Client: The target is a bacterial PTS EIIA type-4 domain-containing protein: MRKFIIASHHRFAAGLKDTVEFVTGFKPIYNLSAYVDDEDIGNQINQIMNHISTEDEVFIFTDMAGGSVTQKFWPFIAKNVHLICGMNLPLIMACALLDETPLSAEEVSELVLESREQIIYLNQVDIEDGCDDE

The starting design is a 94-residue minibinder: HPLGPATEAERQEAIRAFFLFNFRLVLFGQRLRKFRRAVREGASRREIDRAQARAARALGLLLDSLKTYDPTPRERRDVERGIRLFRRAIRRAQ

Structure prediction before any mutation:
Amino acid sequence: MRKFIIASHHRFAAGLKDTVEFVTGFKPIYNLSAYVDDEDIGNQINQIMNHISTEDEVFIFTDMAGGSVTQKFWPFIAKNVHLICGMNLPLIMACALLDETPLSAEEVSELVLESREQIIYLNQVDIEDGCDDE
Amino acid sequence: HPLGPATEAERQEAIRAFFLFNFRLVLFGQRLRKFRRAVREGASRREIDRAQARAARALGLLLDSLKTYDPTPRERRDVERGIRLFRRAIRRAQ
């Protein structure tokens, strides 16, 4: 079964979970909004990971490269567990809309590259409409 | 006022359908450009076949969105243009 974990410093992950569920209907999505209260983040991670089996394919999305949130998920990397930092909405949407076929590392890498292309400094984009390419 | 729960549900469904259509249109465009580039630059057969398959899956999802979303004339032209370019690239890849 495919499962998502969305984790962030503060409440960013909660907003992403809400948006992805609204648009795609994808479930289950586990939200980890770290450091919002005094609860130990390690305990929160363990509680979420108790819902994960070796039969699941898990996508773990974290807010930023480096930092404690990403580092605490690092030990869980496995054949069935994809860990991706620097998340954005396009990435999570693309993953949520896939069929049930498990992904290779190459396929996950391609989704990451596609999502990065949607971060655009639009002030430098050419406004030329629909050029006929060959 | 007359905006009951059914009207709110209808509005939310319209927002969702629009969001999905636009996301899928952007995704198809990205994958189509990669496929066309792979063909134009003479990439390996494996890369071309894979880029074609990824673009085809994105197109399938985009067309499925049209069951619940009524595109504007501009949006419809964009979809039709994308399909024409996809078919052209398939022919060139043969």

What does the site look like?

Consultant: The target offers a hydrophobic patch including Phe22, Val23, Pro90, Met93, Ala94 and Leu97, which the binder's first helix covers. Binder arginines pair with acidic target residues, among them Glu110 and Glu114 on a helix and Asp132 and Asp133 in a loop. Every structure and binding outcome here comes from computation, not experiment.

Client: The first step is R57Y, in the binder's second helix. What happens?

Consultant: Arg57 has no stable contact with the target, and the mutation leaves predicted affinity about level. Tyr57 hydrogen-bonds to the backbone of target Leu97 and Asp99 and rests against Leu98. Contacts lost elsewhere, with target Gln118 and Asp133, may offset that. The start remains the reference, our best design so far.

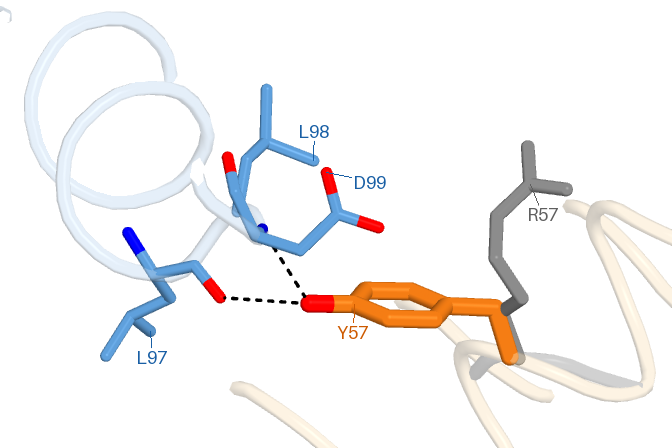
R57Y beside target Leu97, Leu98 and Asp99, with the old side chain gray, the new one orange and target residues blue. Only one of the repeated predictions is pictured each time, with dashes for its possible hydrogen bonds; some don't hold up in repeat predictions, and the text doesn't count them.

Client: What about R92K, in the third helix?

Consultant: Arg92 only grazes target Glu134. The prediction is essentially unchanged, so the reference stays. Lys92 finds no lasting partner, which suggests a peripheral position.

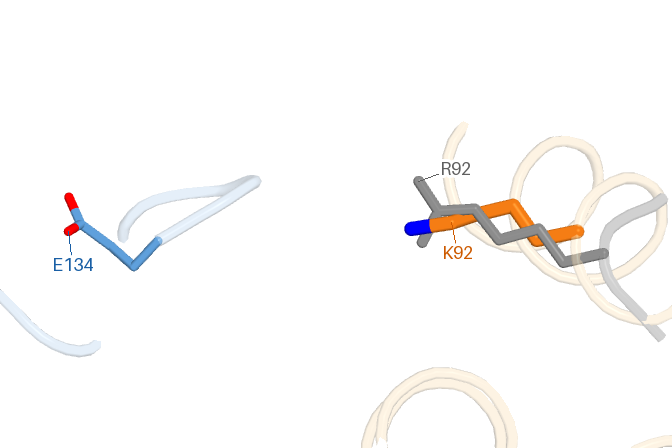
R92K near target Glu134.

Client: And the same exchange in the second helix, R54K?

Consultant: Arg54 lies against target Glu110 and forms salt bridges with it and Glu114. The variant comes out even in the prediction and is set aside. Lysine keeps the bridges, so positive charge probably matters more here than arginine's shape.

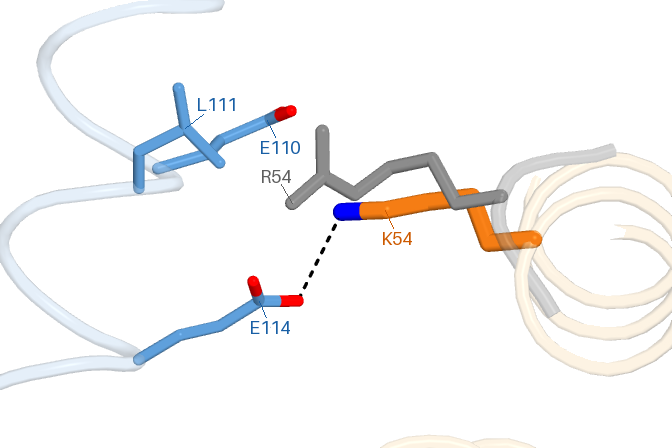
R54K with target Glu110, Leu111 and Glu114.

Client: How does A17L fare, in the first helix?

Consultant: Ala17 makes no persistent target contact. Predicted affinity rises, and this becomes the reference. Leu17 doesn't engage the target either, though neighboring Arg16 shifts its hydrogen bond from the backbone of target Phe22 to that of Val23. Leucine may adjust how the helix sits, but the contacts don't clearly explain the gain.

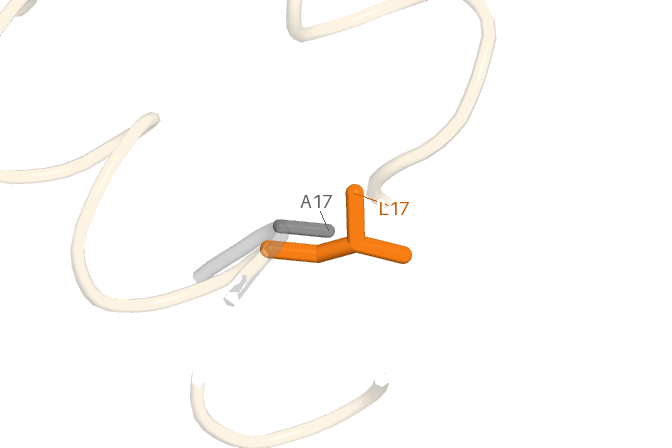
A17L, with no target residue close enough to be drawn.

Client: What does F23I do, further along that helix?

Consultant: Phe23 nestles among target Pro90, Met93, Ala94 and Leu97. The mutation comes out behind in the prediction, so phenylalanine stays. Ile23 reaches only Met93, and binder Phe19 loses its own contact with that residue. A smaller, branched side chain apparently can't cover the surface that the flat ring spans.

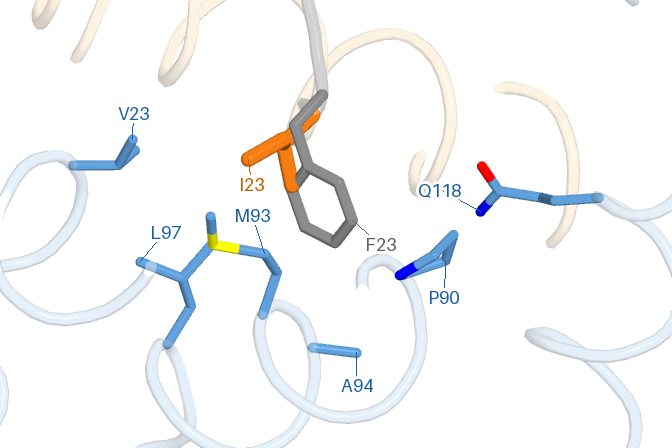
F23I among target Pro90, Met93, Ala94 and Leu97.

Client: What about R57Y on the reference carrying A17L?

Consultant: Arg57 again lacks a regular partner. This time the mutation is expected to enhance affinity, making A17L/R57Y the reference. Tyr57 hydrogen-bonds to the backbone of target Leu97 and Asp99 and leans on Asp99, while binder Arg50 gains a salt bridge to target Glu107. Tyrosine plausibly anchors this edge of the patch. It made the same hydrogen bonds in the first step, though, so its benefit seems to depend on the surrounding design.

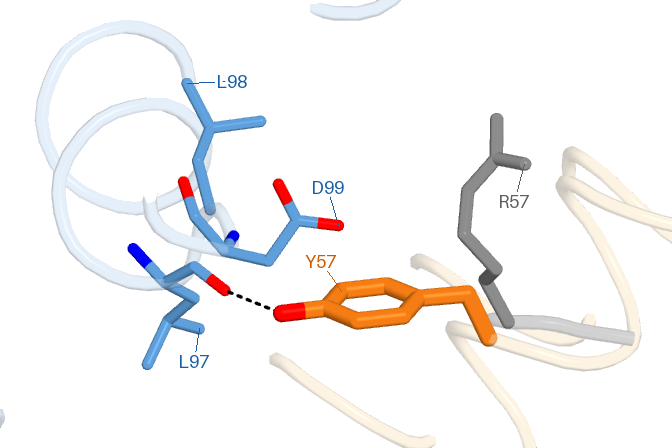
R57Y with target Leu97, Leu98 and Asp99.

Client: And R84M, in the third helix?

Consultant: Arg84 forms a salt bridge with target Asp133. Predicted affinity holds about steady, and the reference stands. Met84 has no stable target contact, while the binder's first helix gains some contacts and loses others. That bridge looks dispensable.

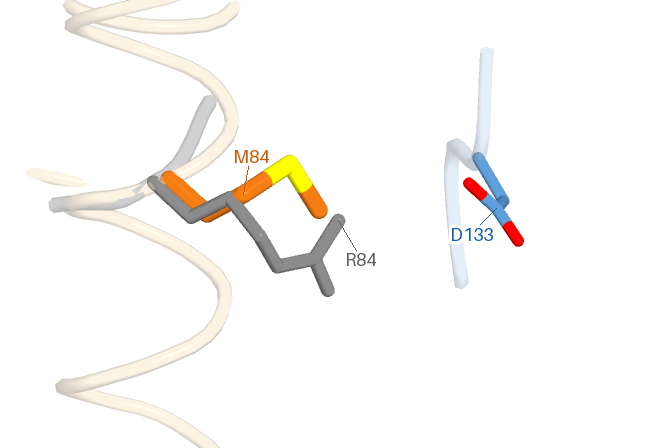
R84M near target Asp133.

Client: What happens next door with L85Q?

Consultant: Leu85 just brushes target Asp132 and Asp133. The prediction is a near tie, so leucine is retained. Gln85 is equally marginal, and a polar group presumably gains little without a firm hydrogen bond.

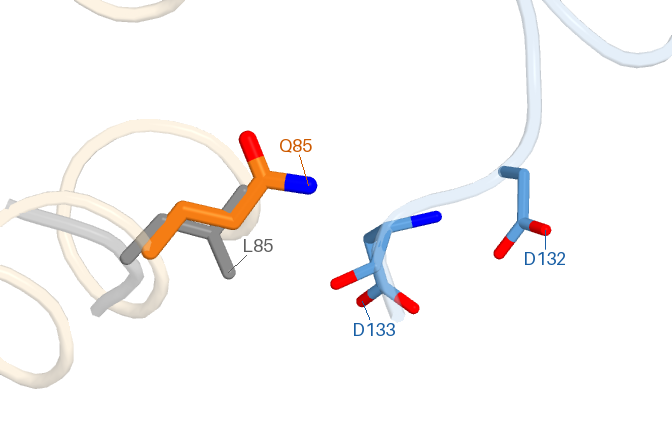
L85Q beside target Asp132 and Asp133.

Client: How about R40K, in the first helix?

Consultant: Arg40 has no consistent contact with the target. No real change in affinity is expected, and the mutation isn't carried forward. Lys40 skims target Asp133, probably too loosely for the opposite charges to add much.

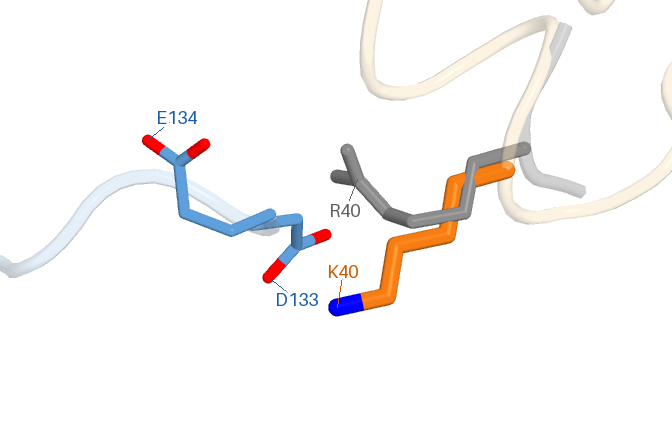
R40K near target Asp133 and Glu134.

Client: And R24L, in the same helix?

Consultant: Arg24 makes glancing contact with target Leu97. The variant comes out ahead in the prediction, and the reference is now A17L/R24L/R57Y. Leu24 meets Leu97 just as lightly, but binder Leu27 settles against target Glu114 as binder Val26 leaves target Gln118. Removing a charge beside the hydrophobic patch may help, although the direct contacts don't establish why.

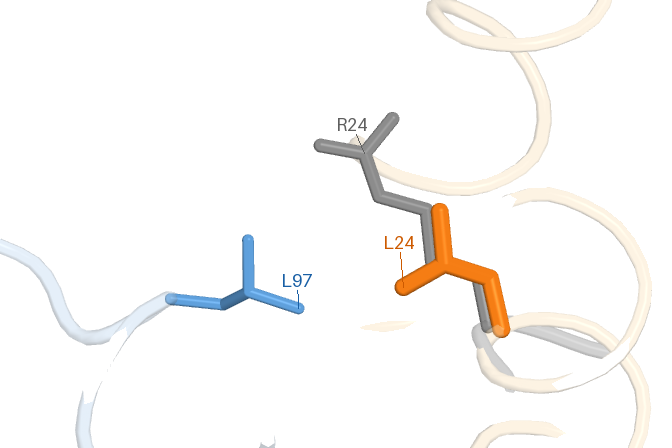
R24L beside target Leu97.

Client: What comes of L20I, one helical turn earlier?

Consultant: Leu20 spans target Val23 and Leu97. Predicted affinity falls, so the reference keeps leucine. Ile20 holds Val23 but loses Leu97, and other binder contacts with target Thr19, Glu107 and Glu114 disappear. The side chains are the same size, so the likely cause is shape: isoleucine branches closer to the backbone.

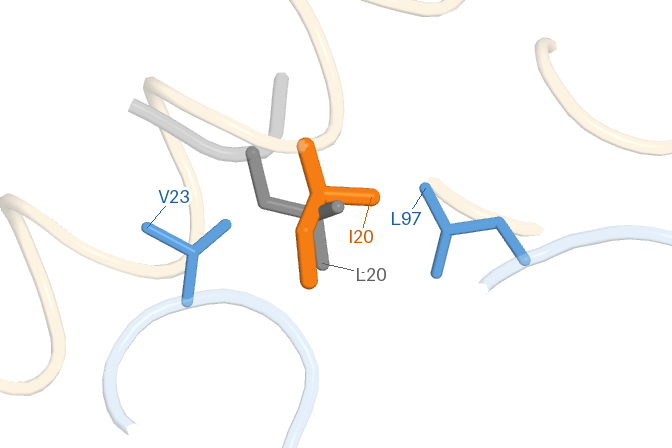
L20I with target Val23 and Leu97.

Client: What about L27Y, also in the first helix?

Consultant: Leu27 rests against target Glu114. This mutation is expected to reduce affinity and is dropped. Tyr27 contacts target Ala94 instead, and binder Arg88 loses its salt bridge to target Asp133. The larger ring may fit poorly where leucine sat.

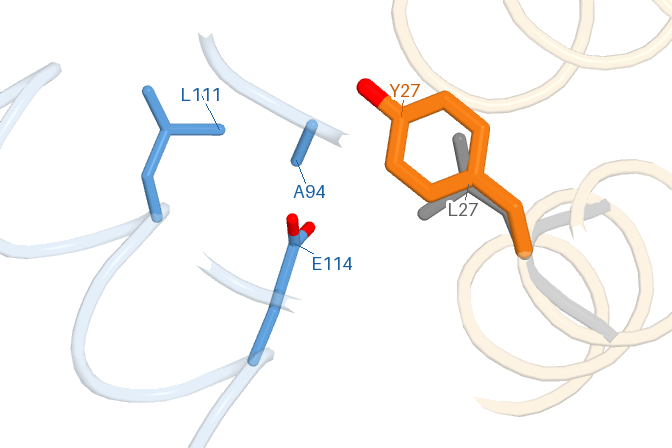
L27Y among target Ala94, Leu111 and Glu114.

Client: And Y57F, in the second helix?

Consultant: Tyr57 hydrogen-bonds to the backbone of target Leu97 and Asp99 and lies along Leu98 and Asp99. The two designs are roughly level in the prediction, so tyrosine stays. Phe57 gives up the hydrogen bonds but contacts Leu97, Leu98 and Asp99, suggesting that ring packing can do the job. Binder Arg88 loses its bridge here too, so that loss alone is unlikely to explain L27Y.

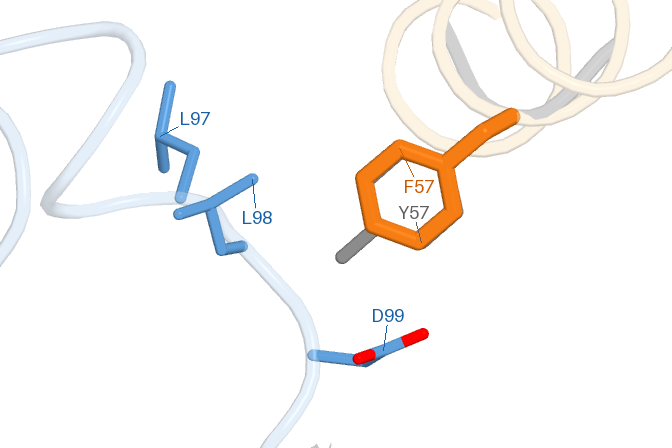
Y57F beside target Leu97, Leu98 and Asp99.

Client: How does F19I compare, in the first helix?

Consultant: Phe19 touches target Thr19, Val23 and Leu89. Predicted affinity hardly moves, and the reference is unchanged. Ile19 retains only Val23, while binder Val26 regains target Gln118. This position appears less dependent on a ring than binder position 23.

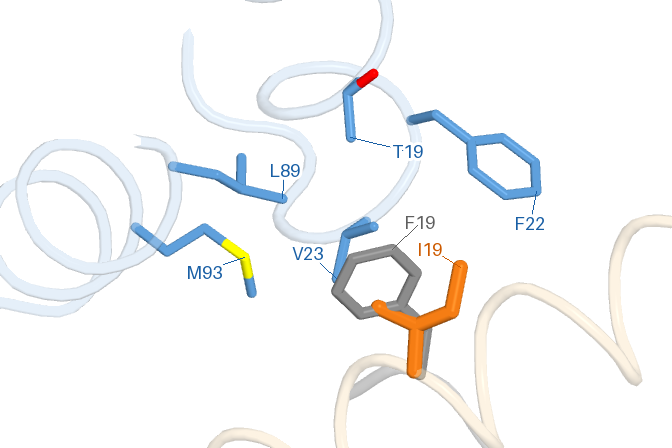
F19I with target Thr19, Phe22, Val23, Leu89 and Met93.

Client: What does R50N do, in the second helix?

Consultant: Arg50 forms salt bridges with target Glu107 and Glu110 and lies against the latter. The prediction shows little difference, so arginine remains. Asn50 hydrogen-bonds to Glu110, and binder Arg81 gains contact with target Asp132. A neutral polar side chain seems sufficient here.

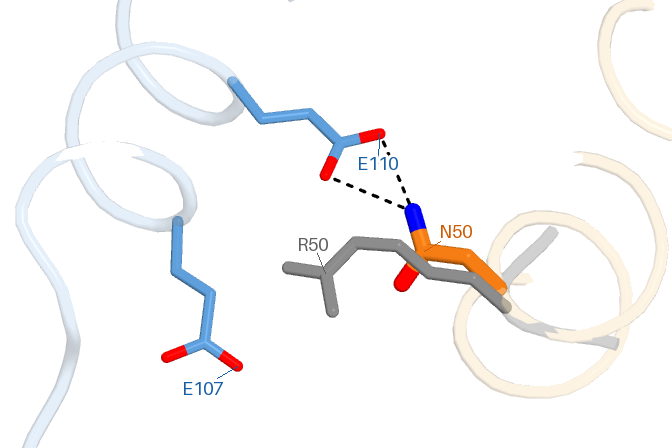
R50N near target Glu107 and Glu110.

Client: And R16Q, in the first helix?

Consultant: Arg16 lies across target Phe22 and Val23 and hydrogen-bonds to the Val23 backbone. Expected affinity is about the same, and the reference holds. Gln16 reproduces those contacts, which suggests the charge isn't needed.

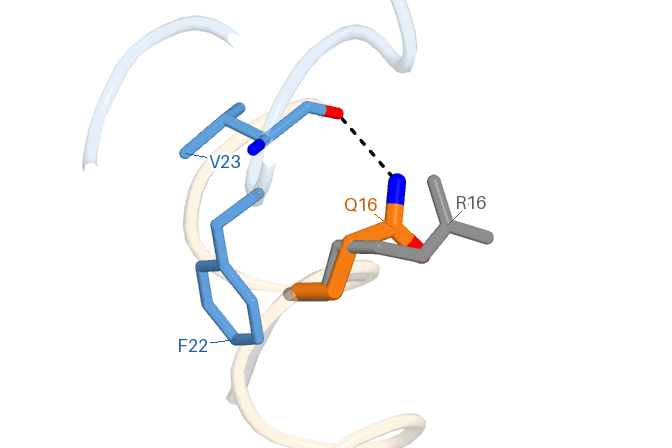
R16Q with target Phe22 and Val23.

Client: What about R16V?

Consultant: It replaces the same arginine, with its packing against target Phe22 and Val23 and its backbone hydrogen bond. Predicted affinity falls sharply, and the mutation is rejected. Val16 still touches both residues, but its side chain cannot donate a hydrogen bond. Binder Phe19 also loses target Thr19 and Leu89. Since glutamine is tolerated, the position probably needs a donor long enough to reach the target backbone. Valine's weaker preference for helices may add to the cost.

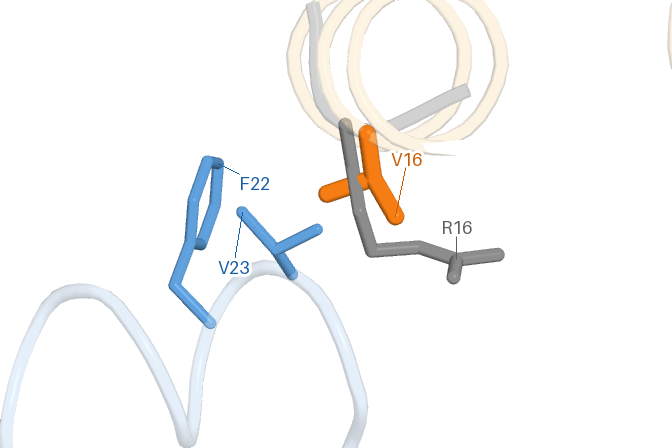
R16V with target Phe22 and Val23.

Client: Which design ranks highest overall?

Consultant: A17L/R24L/R57Y, which comes out far ahead of the start in the prediction and has a confidently modelled interface: HPLGPATEAERQEAIRLFFLFNFLLVLFGQRLRKFRRAVREGASRREIDRAQARAAYALGLLLDSLKTYDPTPRERRDVERGIRLFRRAIRRAQ

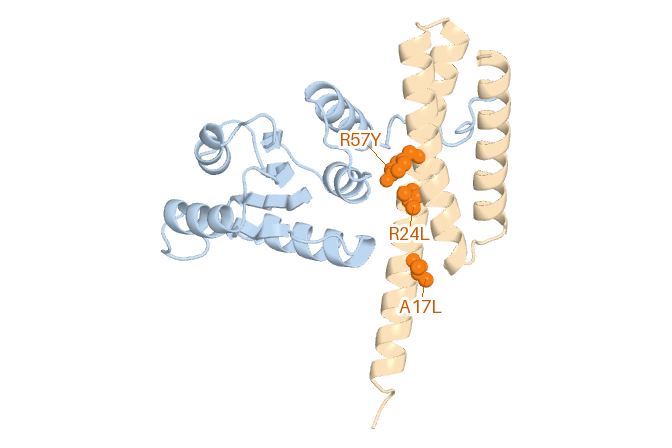
The whole final complex, with the target pale blue, the binder pale orange and the A17L/R24L/R57Y side chains as orange spheres.

Client: So what does this target want from a binder?

Consultant: The predictions favor a first helix closely fitted to the hydrophobic patch. On the binder, that means an aromatic ring at 23, leucine at 20 to span target Val23 and Leu97, and a long hydrogen-bond donor, arginine or glutamine, at 16. Leucines at 17 and 24 are favored too, apparently indirectly. With Leu17 present, so is a ring at 57 against the target loop at Leu98 and Asp99, where tyrosine and phenylalanine fare similarly.

Around that core, binder Gln30, Arg31 and Arg54 meet the target's acidic helix. Lysine serves at 54, asparagine at 50 and isoleucine at 19, and the mutations near the target's acidic tail make little predicted difference. The predictions argue against isoleucine at binder position 20 or 23, tyrosine at 27 and, most strongly, valine at 16.